# Shaping a nanobody against an excisionase family protein

The target is an excisionase family DNA binding protein from Pseudonocardiaceae.

Target sequence: MSLEVLNNSIRDDRVEPEDEPCRTDLPRPIVLTVKEACQVLRISRWTLYDLIRARAIETITIGRSRRIPVSSVSKYIERRLAEDLQ

Starting nanobody, numbered sequentially along the chain: EVQLVESGGGLVQPGGSLRLSCAASGRTDSIWLMAWFRQAPGQEREFVAGIIWTGDITLYADSVRGRFTNSRDNSKNTLYLQMNSLRAEDTAVYYCAAFLSFGKGKKRLPFTQMYWGQGTLVTVSS

Nobody has measured binding here: every structure and outcome is a computed prediction.

## The binder's CDR loops

Round 1. The starting binder has no reliable placement on the target, so its contacts are unknown. Assume we introduce I57L and L59R in CDR2 and K107S in CDR3. Is binding predicted to drop?

Result: Yes, it is predicted to drop. The starting design remains the parent sequence, the best so far, on which each round builds.

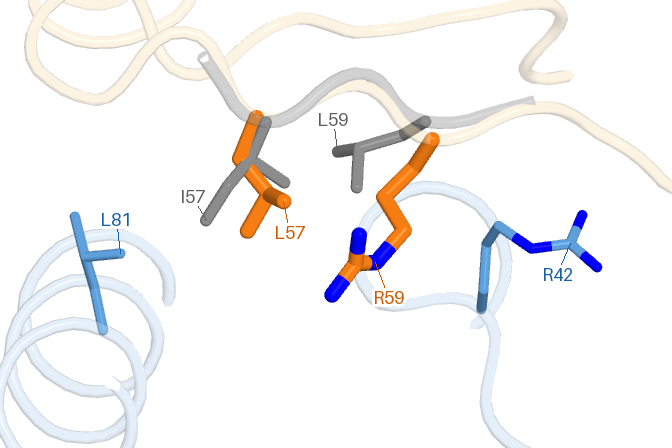
L59R and I57L with target Arg42 and Leu81, showing old side chains in gray, new ones in orange and target residues in blue. Throughout, dashed lines are the polar contacts of just the one model drawn; the text counts only contacts that most of the models share.

Round 2. What should we expect from two new negative charges, I57D in CDR2 and G103D in CDR3?

Result: Binding is predicted to be impaired. The binder still has no dependable position, so contacts cannot tell us why.

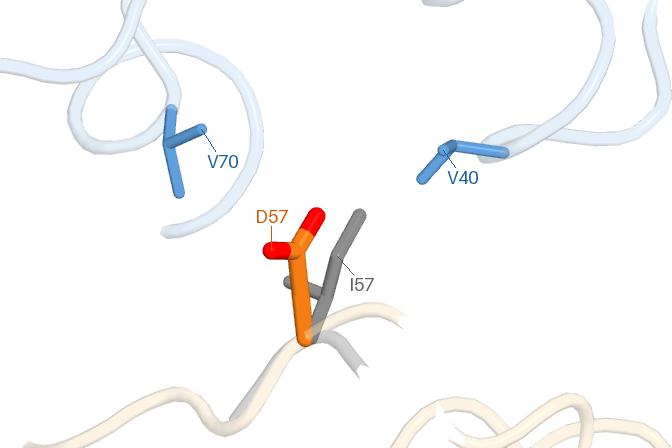
I57D with target Val40 and Val70.

Round 3. Does binding survive larger side chains in those loops, I57Y, S101H and G103L?

Result: No, modelled binding weakens, and the placement stays uncertain.

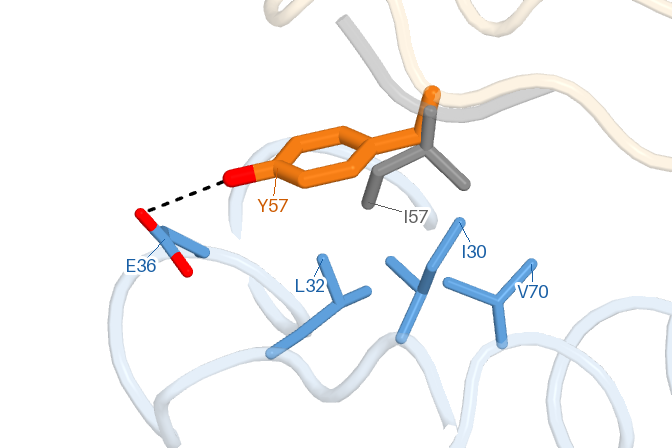
I57Y with target Ile30, Leu32, Glu36 and Val70.

Round 4. How does the interaction change when I52Y adds a ring to CDR2 while F99V and F111L remove rings from CDR3?

Result: The predicted interaction is diminished, again without trustworthy contacts to explain it.

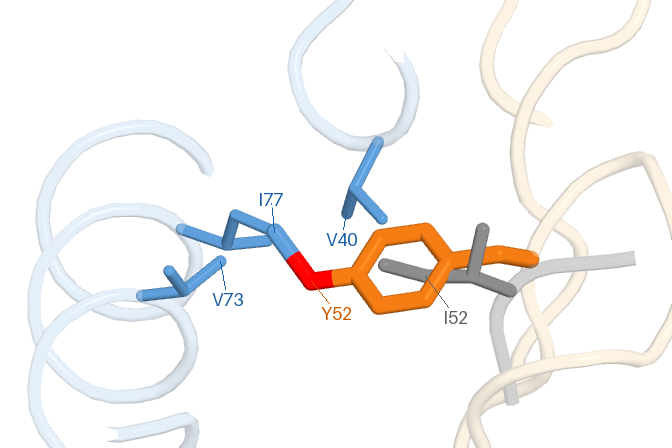
I52Y with target Val40, Val73 and Ile77.

Round 5. Would I57Q, T58I and L59Q, which leave CDR2 more polar overall, make the binder worse or better?

Result: Worse, by prediction, and no clear binding position emerges.

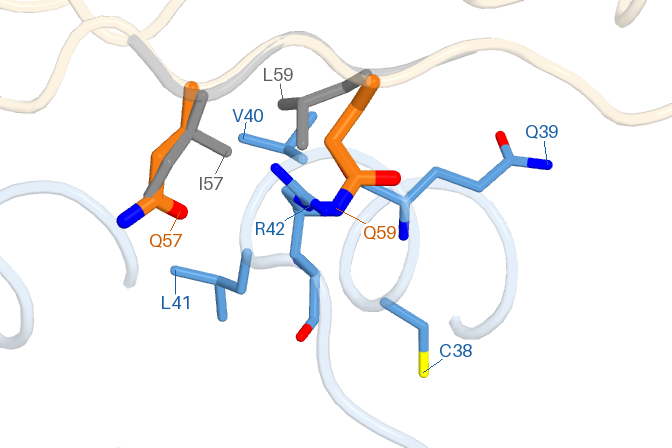
L59Q and I57Q with target Gln39, Val40, Leu41 and Arg42.

Round 6. Suppose L33P puts a proline into CDR1. Is binding expected to fall?

Result: Yes, it is expected to fall. Proline may constrain the loop awkwardly, though no reliable complex supports that guess.

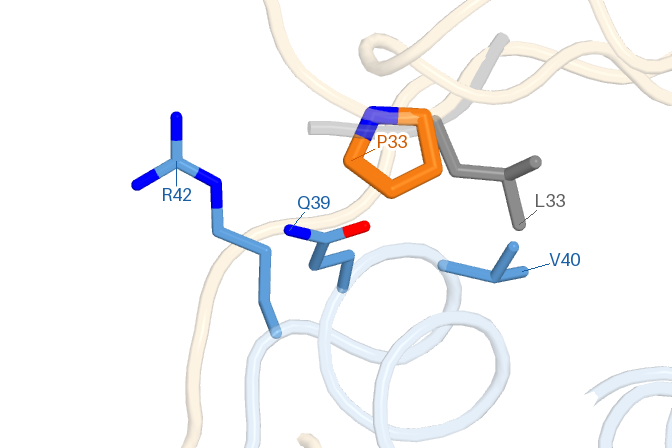
L33P with target Gln39, Val40 and Arg42.

Round 7. In CDR3, S101D adds a negative charge and F111W enlarges a ring. How should this compare with the parent sequence?

Result: Predicted binding improves, and both mutations are carried forward. The binder now has a definite placement. Its Asp101 forms a salt bridge with target Arg42, and its Trp111 rests against target Arg80, Leu81 and Asp84. Charge pairing, broader packing or both could be responsible.

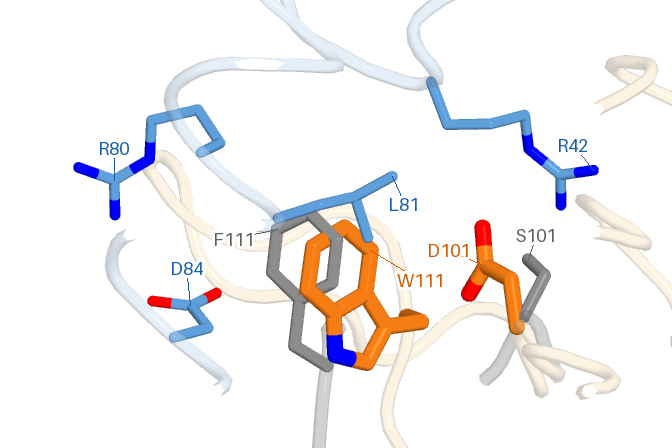
F111W and S101D with target Arg42, Arg80, Leu81 and Asp84.

## The surface around target Val40 and Ile77

Round 8. Binder Trp53 in CDR2 has no steady partner, Leu59 lies against target Ser74 and Ile77, and Asp101 pairs with target Arg42. Does binding come through W53Y, L59V and D101Y intact?

Result: No, predicted binding weakens and the placement becomes uncertain. Losing the salt bridge is a plausible cause, but so is shortening Leu59.

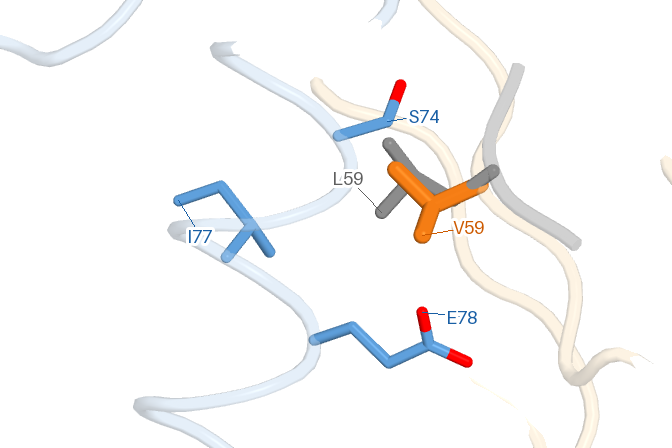
L59V with target Ser74, Ile77 and Glu78.

Round 9. Binder Leu33 meets target Leu81, Thr54 in CDR2 grazes target Val40 and Arg42, and Ile57 sits against target Val70. How do L33M, T54W and I57F alter the interaction?

Result: The predicted strength is about the same, so the parent sequence stays. The binder shifts: Met33 reaches target Ile77 and Leu81, Trp54 covers target Gln39 and Val40, and Phe57 meets target Leu32, Val40, Val70 and Val73. Binder Trp111 gains a hydrogen bond to target Asp84, while binder Tyr60 loses its backbone hydrogen bond to target Glu78. The gains and losses may cancel.

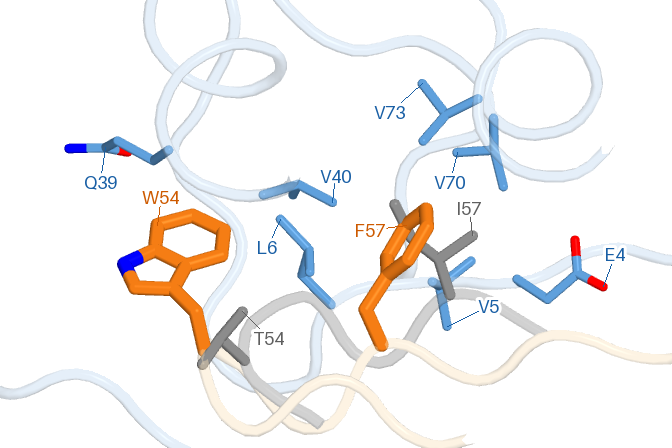
I57F and T54W with target Gln39, Val40, Val70 and Val73.

Round 10. Binder Leu109 in CDR3 only brushes target Arg80 and Asp84. Would L109I make binding worse or better?

Result: Better, in the prediction, and L109I joins the parent sequence. Ile109 brushes the same residues, but the binder shifts and its Ser30 gains a backbone hydrogen bond to target Arg42. Isoleucine branches closer to the backbone, so it may help indirectly through loop shape.

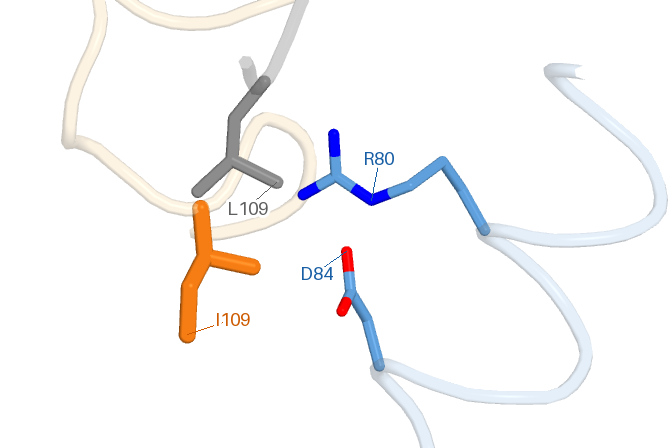
L109I with target Arg80 and Asp84.

Round 11. Binder Leu59 now nestles against target Ser74, Ile77 and Glu78. Assume we make L59K. Is binding predicted to drop?

Result: Yes, it is predicted to drop sharply, and no reliable placement remains. Lysine might seem a good partner for Glu78, but this stretch of helix apparently needs leucine's nonpolar packing more.

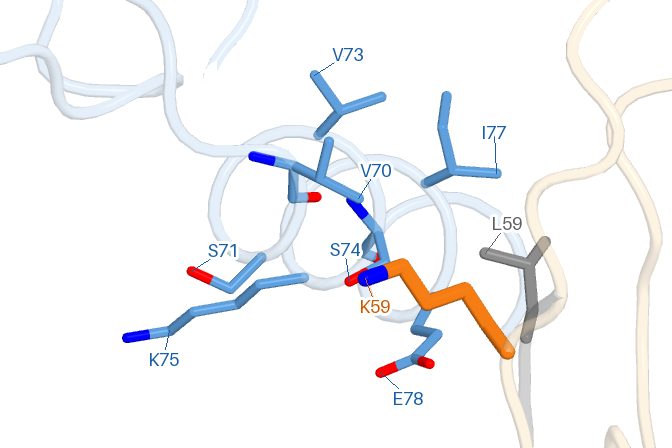
L59K with target Ser74, Ile77 and Glu78.

Round 12. In CDR3, Leu100 lightly touches target Arg42, and Phe102 presses against target Ile43, Leu51 and Tyr76. What do you expect from L100K with F102Y?

Result: Predicted binding is severely impaired, with no definite placement. Lysine could repel Arg42, or tyrosine's hydroxyl could fit poorly in a largely nonpolar patch. This round cannot separate the two.

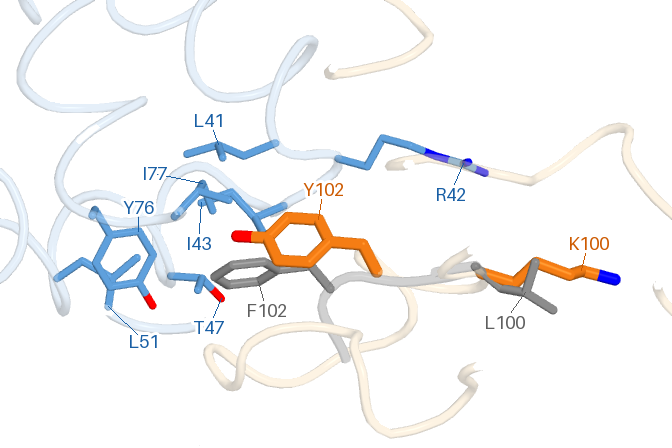
F102Y and L100K with target Arg42, Ile43, Leu51 and Tyr76.

Round 13. Binder Leu33 contacts target Leu81, Ile52 contacts target Ile77, and Phe102 occupies the patch just described. Does binding withstand L33Y, I52Y and F102Y?

Result: No, modelled binding weakens greatly and the binder's position becomes unclear. Bulky, polar-tipped rings may crowd these hydrophobic contacts. Each mutation alters a position from an earlier losing round, but none is tested alone.

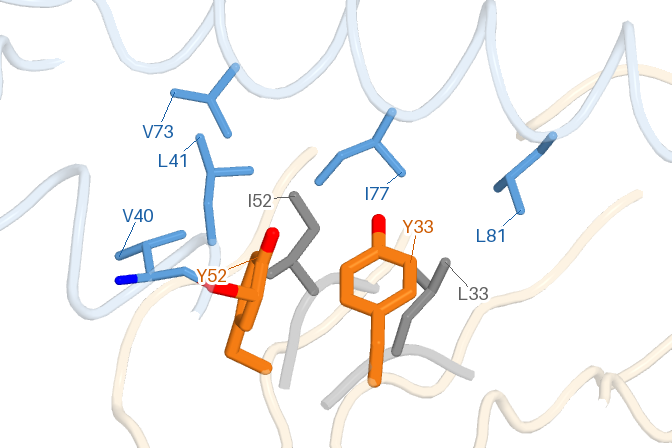
I52Y and L33Y with target Val40, Ile77 and Leu81.

Round 14. Binder Leu100 skims target Arg42, and Ile109 skims target Arg80 and Asp84. What do L100A and I109R do to the interaction?

Result: The computed interaction is greatly diminished, without a dependable placement. Such light contacts hardly explain the loss, though repulsion from Arg80 or a reshaped CDR3 might.

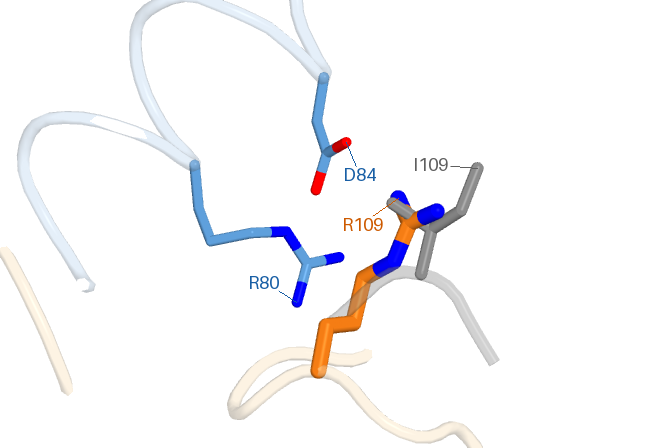
I109R with target Arg80 and Asp84.

Round 15. Binder Ile57 touches target Val70, and Trp111 lies across target Arg80, Leu81 and Asp84. Would I57W with W111V be worse or better?

Result: Far worse for predicted binding, and the placement is lost. Valine may be too small to cover the helix, or tryptophan too large for position 57.

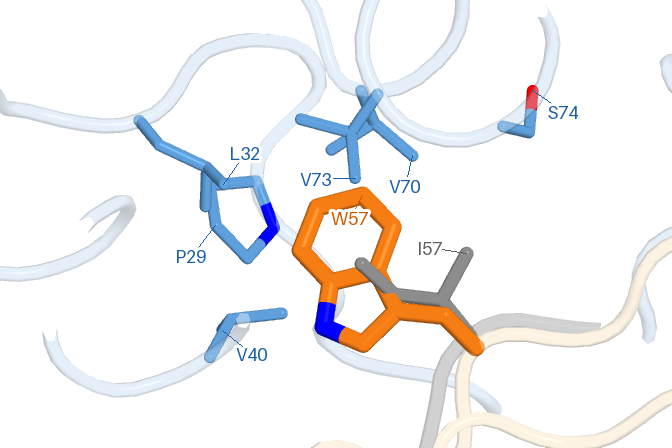
I57W with target Leu32, Val40, Val70 and Val73.

## The regions around target Arg42 and Arg80

Round 16. Binder Asp56 in CDR2 grazes target Arg28, Pro110 in CDR3 grazes target Asp84, and Trp111 still covers target Arg80, Leu81 and Asp84. Suppose we introduce D56G, P110R and W111F. Is binding predicted to drop?

Result: No, it is predicted to rise, and all three are kept. Gly56 and Arg110 have no steady target partners, while the restored Phe111 meets target Arg80, Leu81 and Leu85. Binder Ile57 gains target Val40 and Ile109 gains target Leu41, although binder Arg108 approaches the like charge of target Arg80. The loops may be settling into better hydrophobic packing, but no single mutation can claim the credit.

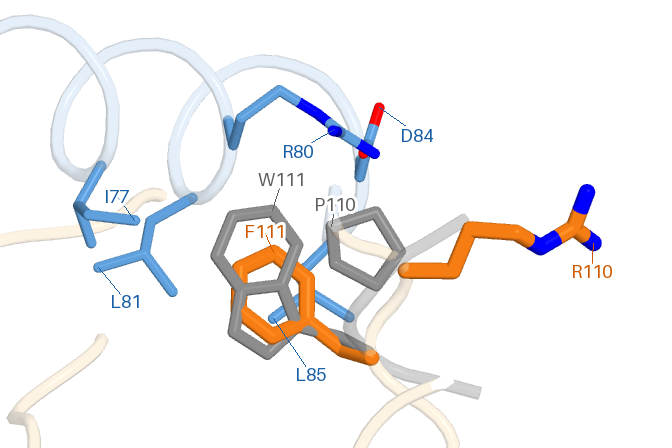
W111F and P110R with target Arg80, Leu81, Asp84 and Leu85.

Round 17. By now binder Asp101 makes only glancing contact with target Arg42. How should D101L compare with the parent sequence?

Result: Binding is predicted to be severely impaired. Leu101 does pack against Arg42, and binder Trp116 gains target Leu85. But binder Thr54 loses target Val40, and both Leu59 and Tyr60 lose their hold on target Glu78. Aspartate's negative charge may help orient the whole binder even without a steady salt bridge.

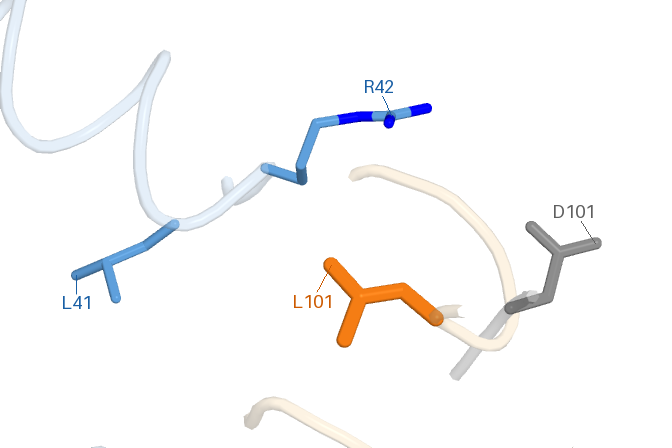
D101L with target Leu41 and Arg42.

Round 18. Binder Leu33 rests on target Leu81, Thr54 on target Val40, and Phe102 now on target Arg42. Does binding survive L33I, T54L and F102G intact?

Result: Yes, and it is predicted to improve, so all three are carried forward. Leu54 contacts target Met1, Ser2, Leu6, Gln39 and Val40. Ile33 only brushes target Ile77, Gly102 has no steady contact, and binder Ile31 gains a backbone hydrogen bond to target Arg42. Leucine may add useful packing while glycine frees room near Arg42, though their effects are not isolated.

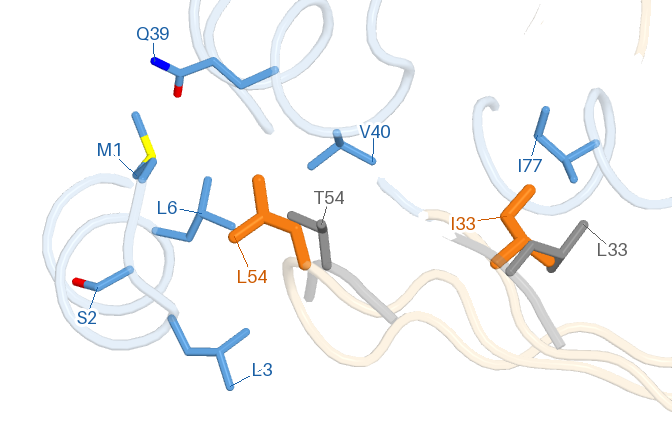
T54L and L33I with target Met1, Ser2, Leu6, Gln39, Val40 and Ile77.

Round 19. Binder Leu54 holds that patch, and Lys106 in CDR3 grazes target Asp50. Binder Ile109 now fits against target Leu41, Ile43 and Tyr76, with backbone hydrogen bonds to target Tyr76 and Arg80. How do L54Y, K106W and I109W alter the interaction?

Result: The predicted interaction is diminished. Tyr54 merely skims target Val40 and Arg42, and Trp106 skims target Leu51. Trp109 lies on target Ile77 and Arg80 without those hydrogen bonds. Binder Phe111 gains target Asp84 and Trp116 gains target Leu85, but Phe37 leaves target Leu81 and Arg108 leaves target Arg80. The rings at 54 and 109 probably fit less snugly than the branched side chains.

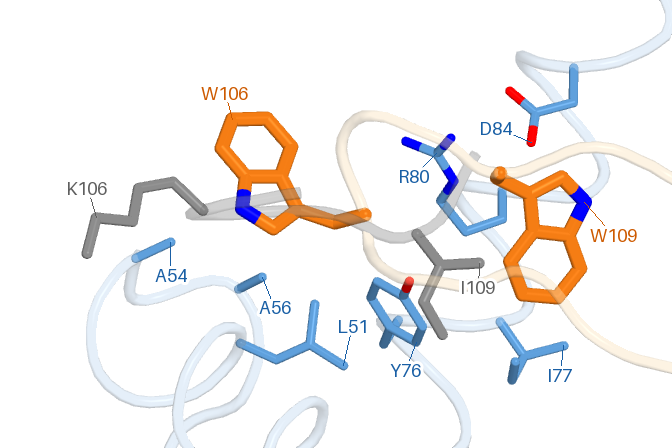
I109W and K106W with target Leu51, Tyr76, Ile77 and Arg80.

## The whole interface

The best design comes from round 18 and carries L33I, T54L, D56G, S101D, F102G, L109I and P110R. It is predicted to bind far better than the start, through a confidently modelled interface.

Final sequence: EVQLVESGGGLVQPGGSLRLSCAASGRTDSIWIMAWFRQAPGQEREFVAGIIWLGGITLYADSVRGRFTNSRDNSKNTLYLQMNSLRAEDTAVYYCAAFLDGGKGKKRIRFTQMYWGQGTLVTVSS

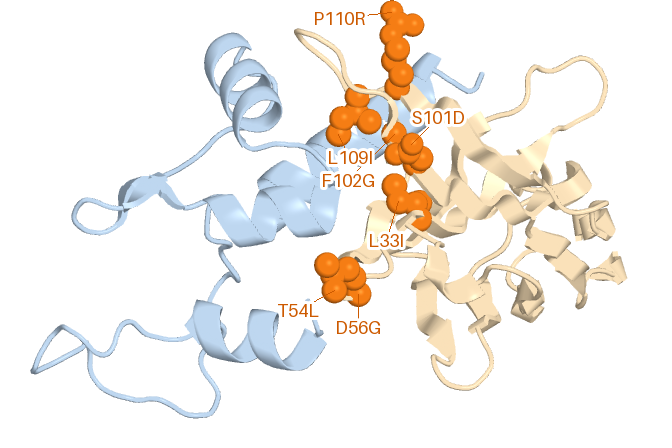
The final complex, with the target pale blue, the binder pale orange and side chains that differ from the start as orange spheres.

So what does this target want? The predictions favor hydrophobic cover along its helix. Binder Ile52 and Leu59 meet target Ile77, and Ile57 meets target Val70. Framework Phe37 and Phe47 join CDR3 Phe99, Phe111 and Met114 around target Leu81 and Leu85. The favored designs have an aromatic ring at binder position 111 and branched aliphatic side chains at 54 and 109.

The predictions also favor polar partners for two target charges. Target Arg42 takes backbone hydrogen bonds from binder Ser30, Ile31 and Leu100, with Trp32 packed alongside and aspartate preferred at binder position 101. Target Glu78 takes a backbone hydrogen bond from binder Tyr60 and a salt bridge from Arg65.

The clearest things to avoid in the binder are lysine at 59 and leucine at 101, each a large predicted loss alone. Combined mutations warn, less certainly, against positive charge at 100 or 109, tyrosine at 52 or 102, and a smaller, nonaromatic residue at 111.